# Nanobody variants against a Carnobacterium DUF4352 protein

The nanobody covers a surface made mostly of loops on a DUF4352 domain-containing protein from Carnobacterium. Every structure and binding outcome here is a prediction from a modelled interface, not a measurement.

Target sequence: MKKYLWLLILCLVLVSTGCSSNNKKDDTGESRKTDHFSIEVEKVVSEPALKDDQLITLTFNVANSGKTDFAIGASDFYLKDSQDNKYKINGNHPNFGDDVKKGTSLKGEGFYQLPENETAFTVVYQPFKTVEAEWFIVLPKK

Starting nanobody (VHH): QVQLVESGGGLVQVGGSLRLSCVVSGSIFSISTAGWYRQAPGKRREMVADIKSDGSTKYAGSVKGRFTISRDNAKKTSYLQMNNVKPEDTGVYYCRLKAKGDYWGQGTQVTVSS

Backbone model:
């Protein structure tokens, strides 16, 4: 009886690990609560750029659910690839940035540049020392 | 496309002076607010100074009386004159151009040494 229980447990573990998937869920359209804001990554657009790069345009919906007016902009986010390389804003494009009064919201765009071969990345909100939110983004198939 | 290129960063002794420049490619400069921000390691990016298209200026309290922002619309350039620098002025300095969009340079390092 005990050795059959061990065999059944081992088989269940092997079956579970064999069914594992490496595909992460695309978080486009999902909201995250942060210290001052509820933030949604509403939309992702990729366009070809120079030197085997792509231009990523992210559309953010930002609601100030906090107690004070607080600033936010595209420069408070970075993209991270699977090797943890960080990609800050592309400052040559019309990135969003503004103060958001408590109880109000805004929609803004941020512009980032990645290598052309990246098909997924993490959007990281880090306005100061602490990462406050992350979204895993999977680019649409071409 | 709008490009912002900072220059003039480097090593400066305590009490010394340094002048930063930001050259902007694009006609949008003349109608924009030009600014300088800085970020020290482990700190958030903070405003240092801005100058509106009409020439009016604003300064962070920590730099008032020591730093002067100016602009030359013909050269599409903003300047930050840093005088009597202190160790706490060490950081990466970014030029910013605010109009319809919010444009940033890549930054220039300023290091104040004793």
């Amino acid at each position: 009886m005990k050795k059959y229980l061990w065999l059944l447990i081992l088989c269940l573990v092997l079956v579970s690990t064999g069914c594992s998937s490496n595909n992460k869920k695309d978080d486009t359209g999902e909201s995250r609560k942060t210290d001052h804001f509820s933030i949604e990554v509403e939309k992702v657009v990729s366009e070809p750029a120079l030197k085997d790069d792509q231009l990523i345009t992210l559309t953010f919906n930002v609601a100030n659910s906090g107690k004070t007016d607080f600033a936010i902009g595209a420069s408070d986010f970075y993209l991270k690839d699977s090797q943890d390389n960080k990609y800050k804003i592309n400052g040559n494009h019309p990135n969003f940035g503004d103060d958001v009064k408590k109880g109000t919201s805004l929609k803004g765009e941020g512009f980032y540049q990645l290598p052309e071969n990246e098909t997924a990345f993490t959007v990281v909100y880090q306005p100061f020392k602490t990462v406050e939110a992350e979204w895993f983004i999977v680019l649409p198939k071409k | 496309q709008v490009q912002l290129v900072e220059s003039g960063g480097g090593l400066v002794q305590v009490g010394g002076s340094l002048r930063l420049s930001c050259v902007v490619s694009g006609s949008i400069f003349s109608i924009s607010t030009a600014g300088w921000y800085r970020q020290a390691p482990g700190k958030r990016r903070e405003m240092v100074a801005d100058i509106k298209s009409d020439g009016s200026t604003k300064y962070a309290g920590s730099v008032k009386g020591r730093f002067t922002i100016s602009r030359d619309n013909a050269k599409k350039t903003s300047y930050l004159q840093m005088n009597n620098v202190k160790p706490e002025d060490t950081g990466v300095y970014y030029c910013r151009l605010k109009a319809k969009g919010d444009y940033w340079g890549q930054g220039t390092q300023v290091t104040v040494s004793s």

Numbering is sequential along each chain and follows no antibody scheme. At the start, the binder's CDR3 lies along a target loop: Tyr103 rests against target Asn92, His93 and Pro94, Asp102 shares a backbone hydrogen bond with target Asn95, and Lys98 bonds to the backbone of target Gly97. In the binder's framework, Trp104 leans on target Ile89 and pairs backbones with target Gly91, while Arg44 meets target Phe128. Binder Gln1 touches and hydrogen-bonds to target His93, and binder Val2 and Gln3 contact target Asn92.

All substitutions are in the binder, and each variant is built on and compared with the baseline, the best design so far.

Variant 1. D102M/Y103K replaces the aspartate paired with target Asn95 and the tyrosine lying on target Asn92, His93 and Pro94. Bearing these substitutions, the binder is predicted to bind far less strongly. No reliable pose emerges. A flexible, charged lysine is plausibly a poor stand-in for a flat ring, though its effect cannot be separated from the methionine's.

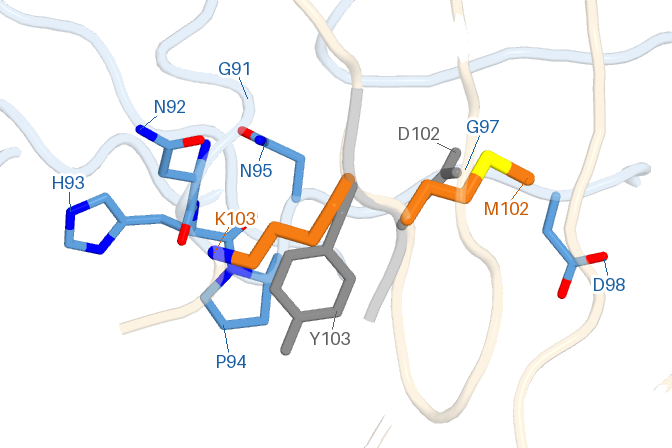
D102M/Y103K laid onto the baseline pose near target Asn92 to Asn95, with old side chains gray, new ones orange and target residues blue. In every panel, a dashed line is a polar contact in that particular model; the discussion ignores those that don't recur across predictions.

Variant 2. D102H/Y103T puts histidine at the backbone link to target Asn95 and threonine where the ring covers target Asn92 to Pro94. The predicted consequence is greatly weakened binding. The binder cannot be placed with confidence, perhaps because threonine is too short to span the tyrosine's patch.

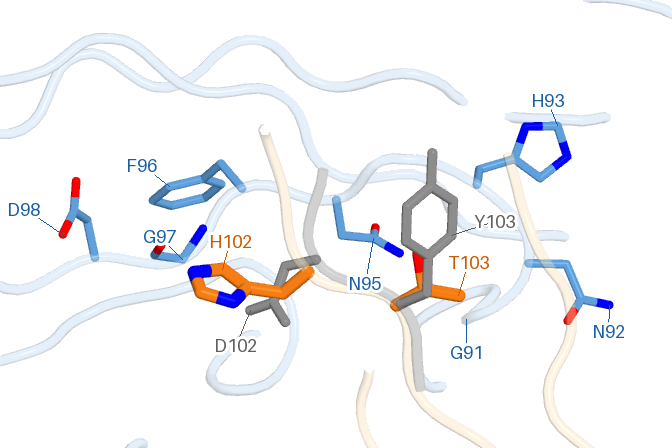
D102H/Y103T laid onto the baseline pose, beside target Asn92, His93 and Asn95.

Variant 3. G101E/D102S changes Gly101, which grazes target Pro94 and Asn95, along with the aspartate bonded to target Asn95. Under this pair, computed affinity goes down sharply. The pose is uncertain even though binder Tyr103 remains. CDR3 may need glycine's small size or backbone freedom, but the serine could also contribute.

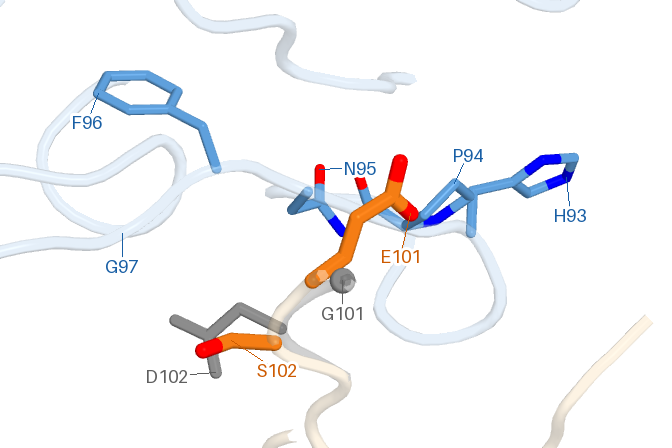
G101E/D102S overlaid on the baseline pose, with target His93 to Gly97.

Variant 4. S32A/A34V alters CDR1 at positions that have no steady contact with the target. With these substitutions, the modelled complex seems more tightly bound, and this variant becomes the baseline. Neither new residue makes a steady contact, and binder Gln1 loses its hydrogen bond to target His93, so the contacts do not explain the gain. Better packing within the nanobody is one possibility.

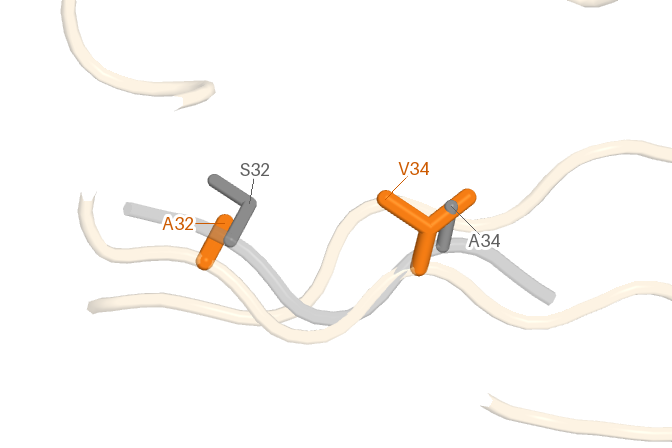
S32A/A34V, with no target residue near enough to be drawn.

Variant 5. R96H/Y103H places histidines at Arg96, which only brushes target Gly97, and at the tyrosine on target Asn92, His93 and Pro94. The computed call is that binding is far down. No dependable pose is found. If position 103 is responsible, aromatic character alone may not suffice, since histidine's ring is smaller and more polar than tyrosine's.

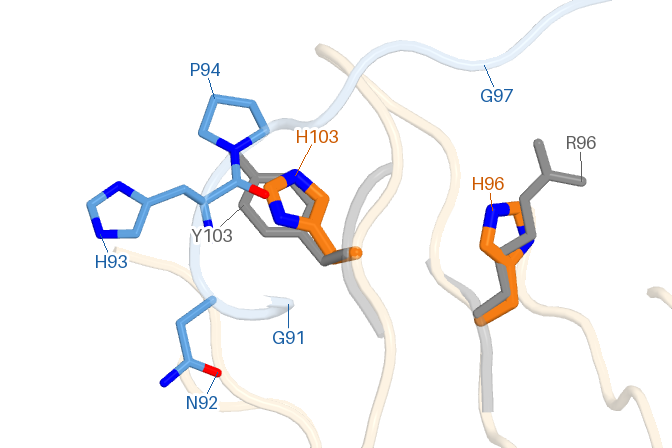
R96H/Y103H laid onto the baseline pose, near target Asn92 to Pro94 and Gly97.

Variant 6. D102R/Y103P reverses the charge of the residue bonded to target Asn95 and trades the ring on target Asn92 to Pro94 for proline. Applied to the baseline, the pair is predicted to disfavor binding heavily. The binder's placement is unresolved. Proline removes the aromatic face and may also distort the binder's backbone between the hydrogen-bonded positions 102 and 104.

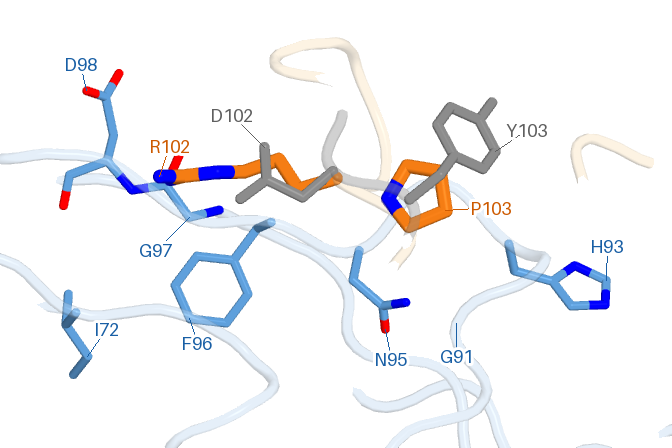
D102R/Y103P overlaid on the baseline pose, with target Gly91, His93 and Asn95.

Variant 7. G101K/Y103L adds a long, positive side chain where glycine skims target Pro94 and Asn95, and swaps the tyrosine on target Asn92 to Pro94 for leucine. Bearing both, the binder is expected to bind much less strongly. There is no trustworthy pose to inspect. Leucine is hydrophobic but not flat, and lysine may crowd the loop; either could account for the loss.

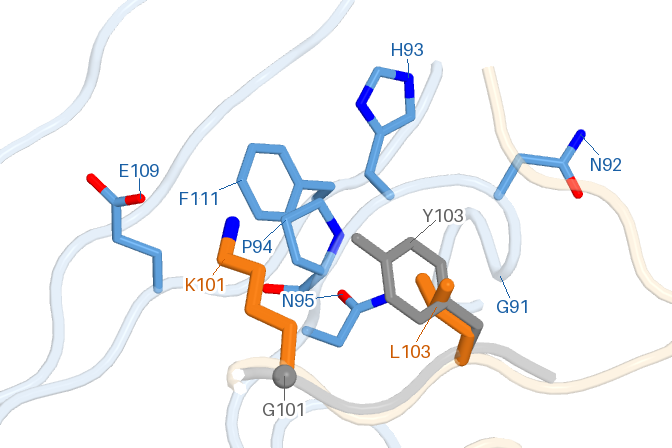
G101K/Y103L laid onto the baseline pose, with target Asn92 to Asn95, Glu109 and Phe111.

Variant 8. D102E/Y103P lengthens the acidic residue paired with target Asn95 and puts proline in place of the ring on target Asn92 to Pro94. The modelled consequence is severely weakened binding. The complex has no convincing arrangement. Proline fares badly beside both a positive and a negative neighbour, which suggests that it is the main cause.

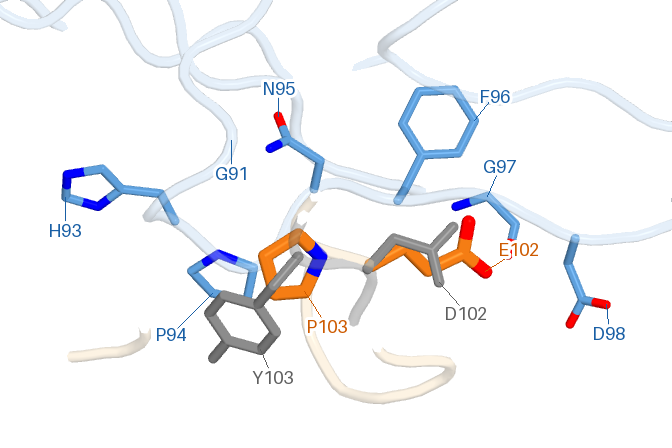
D102E/Y103P overlaid on the baseline pose, near target His93 to Asp98.

Variant 9. D102I/Y103F makes the residue bonded to target Asn95 hydrophobic and removes the hydroxyl from the ring on target Asn92, His93 and Pro94. Under these substitutions, predicted affinity goes up, and both are carried forward. Phe103 keeps the ring contacts, so the hydroxyl appears dispensable. Ile102 keeps the backbone bond and now also lies against target Gly97, while binder Arg44 gains a hydrogen bond to the backbone of target Ala71. Isoleucine may suit the exposed backbone surface at a glycine, which offers aspartate no countercharge, but neither substitution is tested alone.

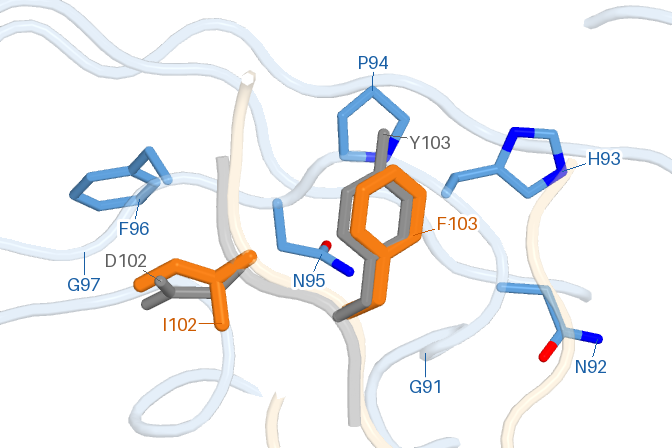
D102I/Y103F beside target Gly91 to Gly97.

Variant 10. A99H enlarges a CDR3 residue that has no steady target contact. With A99H, the modelled complex seems more tightly bound, and the histidine joins the baseline. His99 makes no steady contact either, but the interface shifts. Binder Gly42 forms a backbone hydrogen bond with target Lys129, and binder Arg44 both pairs backbones with target Pro127 and rests against it. Meanwhile, binder Gln1 leaves target His93 and binder Val2 loses its bond to target Asn92. The benefit is probably indirect, perhaps through a change in how the nanobody sits.

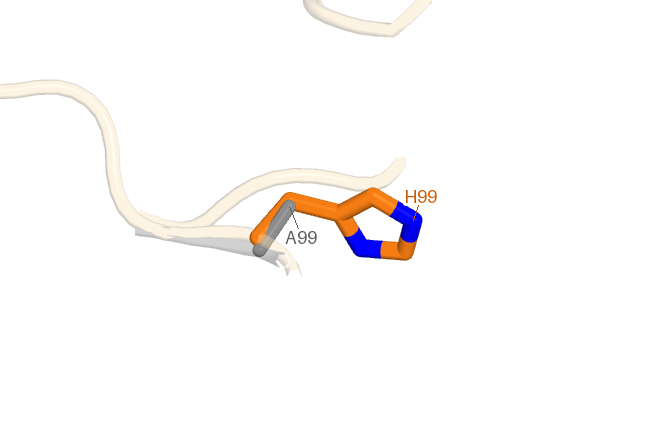
A99H, with no target residue close enough to appear.

Variant 11. F103T replaces only the ring on target Asn92, His93 and Pro94, leaving a small polar side chain. The prediction here is that binding is steeply down. No credible pose remains. As a single substitution, it ties the loss to position 103 and supports the inference that this patch needs a broad side chain to cover it.

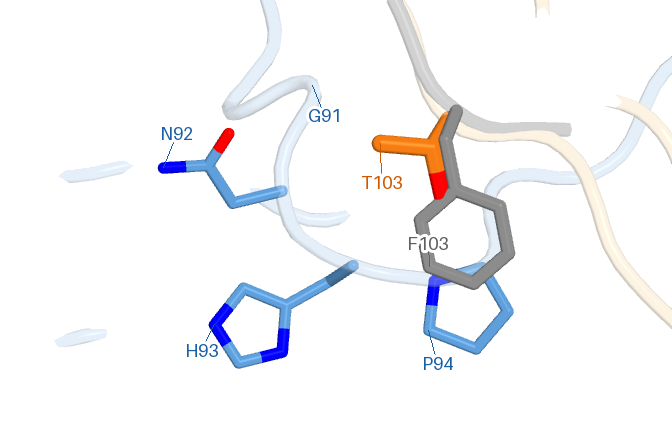
F103T laid onto the baseline pose, with target Gly91 to Pro94.

Variant 12. G101F/F103W adds a ring at the glycine grazing target Pro94 and Asn95 and enlarges the ring on target Asn92 to Pro94. Applied to the baseline, this pair is computed to disfavor binding strongly. Trp103 keeps the same partners, Phe101 lies on target Pro94, and binder Lys98 bonds to the backbone of target Gly97. However, binder Gly42 loses its bond to target Lys129, and binder Arg44 loses both its bond to target Ala71 and a salt bridge with target Asp76. The extra bulk may fit locally at the cost of displacing the framework.

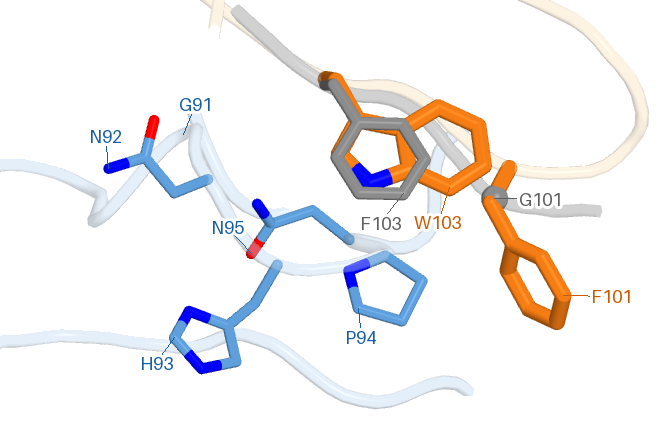
G101F/F103W beside target Gly91 to Asn95.

Variant 13. G101E/F103K introduces opposite charges at the glycine near target Pro94 and Asn95 and at the ring covering target Asn92 to Pro94. Bearing these substitutions, the binder is predicted to hold the target far less strongly. Its position cannot be established. Both residues have appeared in earlier losing pairs, consistent with charge being poorly suited here, although neither is isolated.

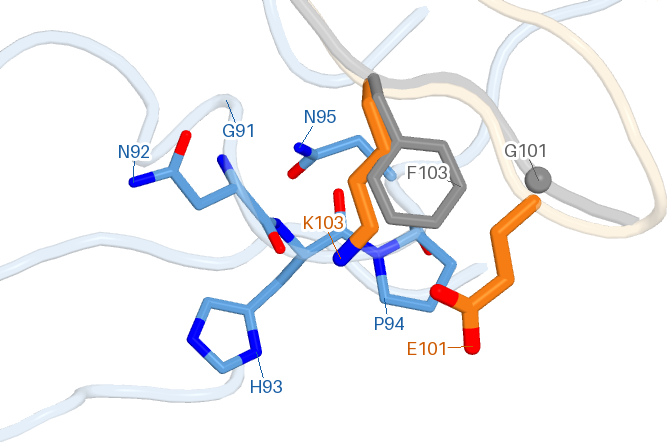
G101E/F103K overlaid on the baseline pose, with target Gly91 to Asn95.

Variant 14. F103L exchanges the ring on target Asn92, His93 and Pro94 for a branched aliphatic group. The expected consequence is much weaker binding. No pose is well supported. Hydrophobicity alone seems insufficient, possibly because a flat ring lies against proline and peptide bonds better than leucine's branched tip does.

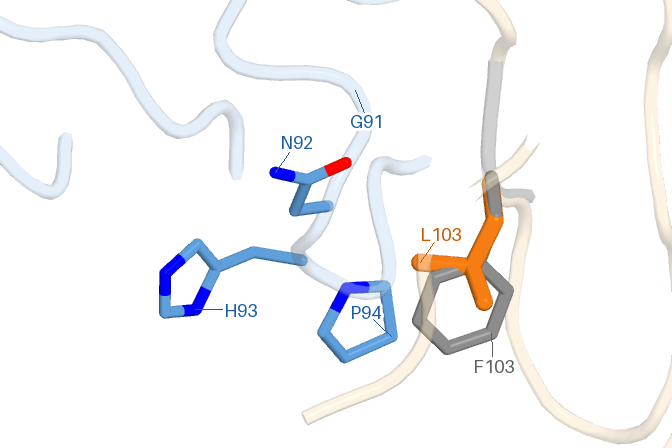
F103L laid onto the baseline pose, near target Gly91 to Pro94.

Variant 15. F103R puts arginine, with its flat, charged end group, in place of the ring on target Asn92, His93 and Pro94. Under F103R, modelled affinity drops by a wide margin. Arg103 reaches target Asn92 and Pro94 but misses His93. The binder's N-terminus re-engages target Asn92 and His93, while binder Gly42 and Arg44 let go of target Lys129 and Pro127, respectively. The N-terminal contacts apparently cannot make up for these losses.

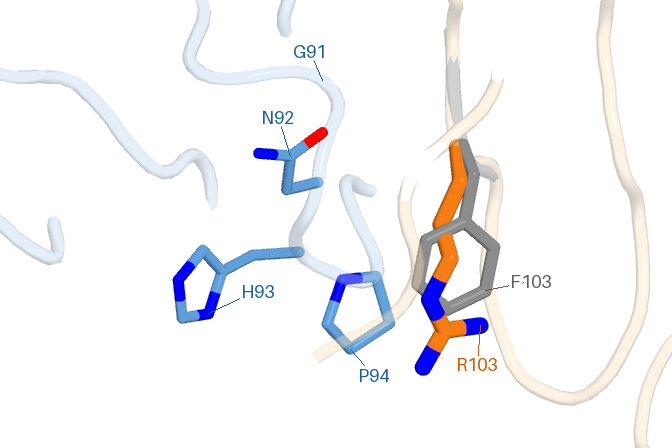
F103R beside target Gly91 to Pro94.

Variant 16. G101L/F103L places leucine both at the glycine brushing target Pro94 and Asn95 and at the ring on target Asn92 to Pro94. With this pair, the predicted complex seems far more loosely bound. Its geometry is uncertain. F103L alone is enough for a large loss, and a hydrophobic side chain at 101 evidently does not rescue it.

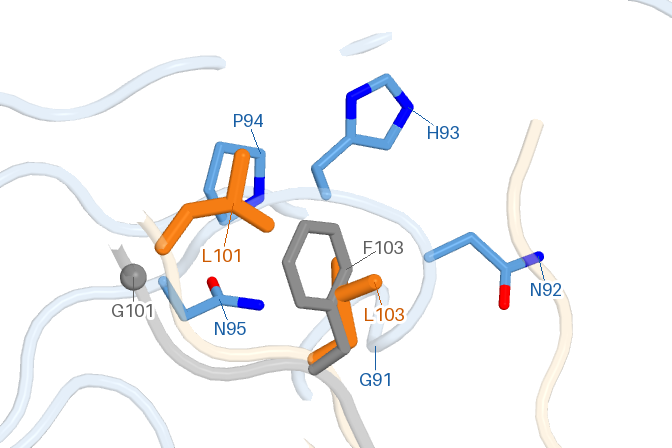
G101L/F103L overlaid on the baseline pose, with target Gly91 to Asn95.

Variant 17. F103M substitutes a flexible, sulfur-containing chain for the ring on target Asn92, His93 and Pro94. The computed call is that binding is sharply down. Met103 retains only target Pro94. The framework's backbone bonds to target Pro127 and Lys129 disappear, as does the contact between binder Arg45 and target Ser75. As with arginine, incomplete coverage of the loop may unsettle more distant parts of the interface.

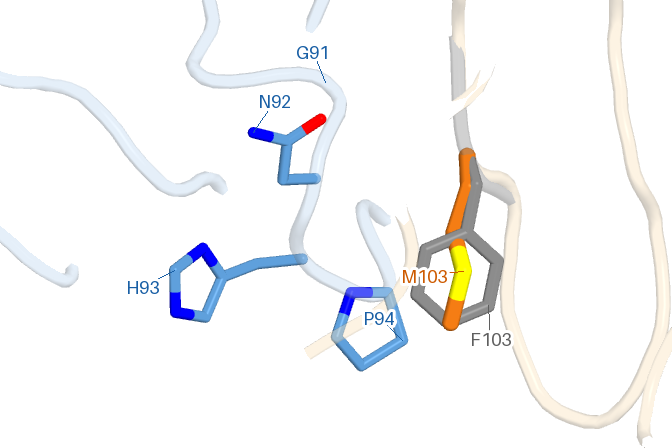
F103M near target Gly91 to Pro94.

Variant 18. K98Y/I102D replaces Lys98, which has no steady target contact in this baseline, and restores aspartate where isoleucine bonds to target Asn95 and lies on target Gly97. Applied to the baseline, the pair is predicted to disfavor binding greatly. No reliable pose results, although binder Phe103 remains. Losing the isoleucine may cost packing, but aspartate is compatible with the starting pose, so the bulky tyrosine may well contribute.

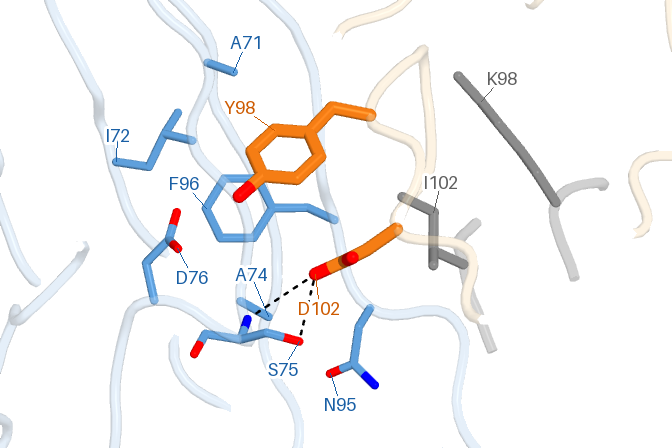
K98Y/I102D with target Ala71, Ser75, Asp76, Asn95 and Phe96.

The best design overall is variant 10, which carries S32A/A34V/A99H/D102I/Y103F. It is predicted to bind far better than the starting nanobody, and its interface is modelled with confidence.

Final sequence: QVQLVESGGGLVQVGGSLRLSCVVSGSIFSIATVGWYRQAPGKRREMVADIKSDGSTKYAGSVKGRFTISRDNAKKTSYLQMNNVKPEDTGVYYCRLKHKGIFWGQGTQVTVSS

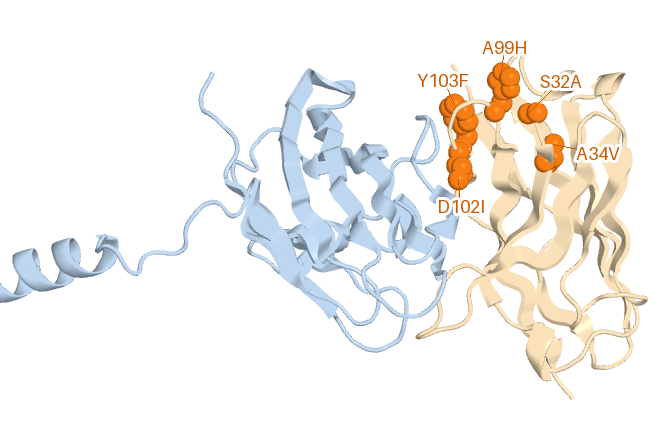
The final complex, with the target pale blue, the binder pale orange and side chains that differ from the start as orange spheres.

The predictions favor a binder that holds this target with both CDR3 and framework. Binder position 103 needs a six-membered aromatic ring across target Asn92, His93 and Pro94, with phenylalanine in the best design. On one side, binder Ile102 pairs backbones with target Asn95 and sets a hydrophobic side chain by target Gly97. On the other, binder Trp104 pairs with target Gly91 and rests on target Ile89.

The other anchor is the binder's framework segment around Arg44, whose long, positive side chain forms a salt bridge with target Asp76. That arginine also hydrogen-bonds to the backbones of target Ala71 and Pro127 and lies against target Pro127 and Phe128. Nearby, binder Gly42 bonds to target Lys129 and binder Arg45 touches target Ser75. These framework residues and Trp104 are never substituted, so their importance is inferred from contacts. Binder His99, and Ala32 together with Val34, are favored without steady contacts of their own.

The predictions argue against small, aliphatic or charged residues at binder position 103, and probably against proline and histidine too. They also favor leaving binder Gly101 alone and avoiding extra bulk at 101 and 103 together, though that glycine is only ever replaced alongside another substitution.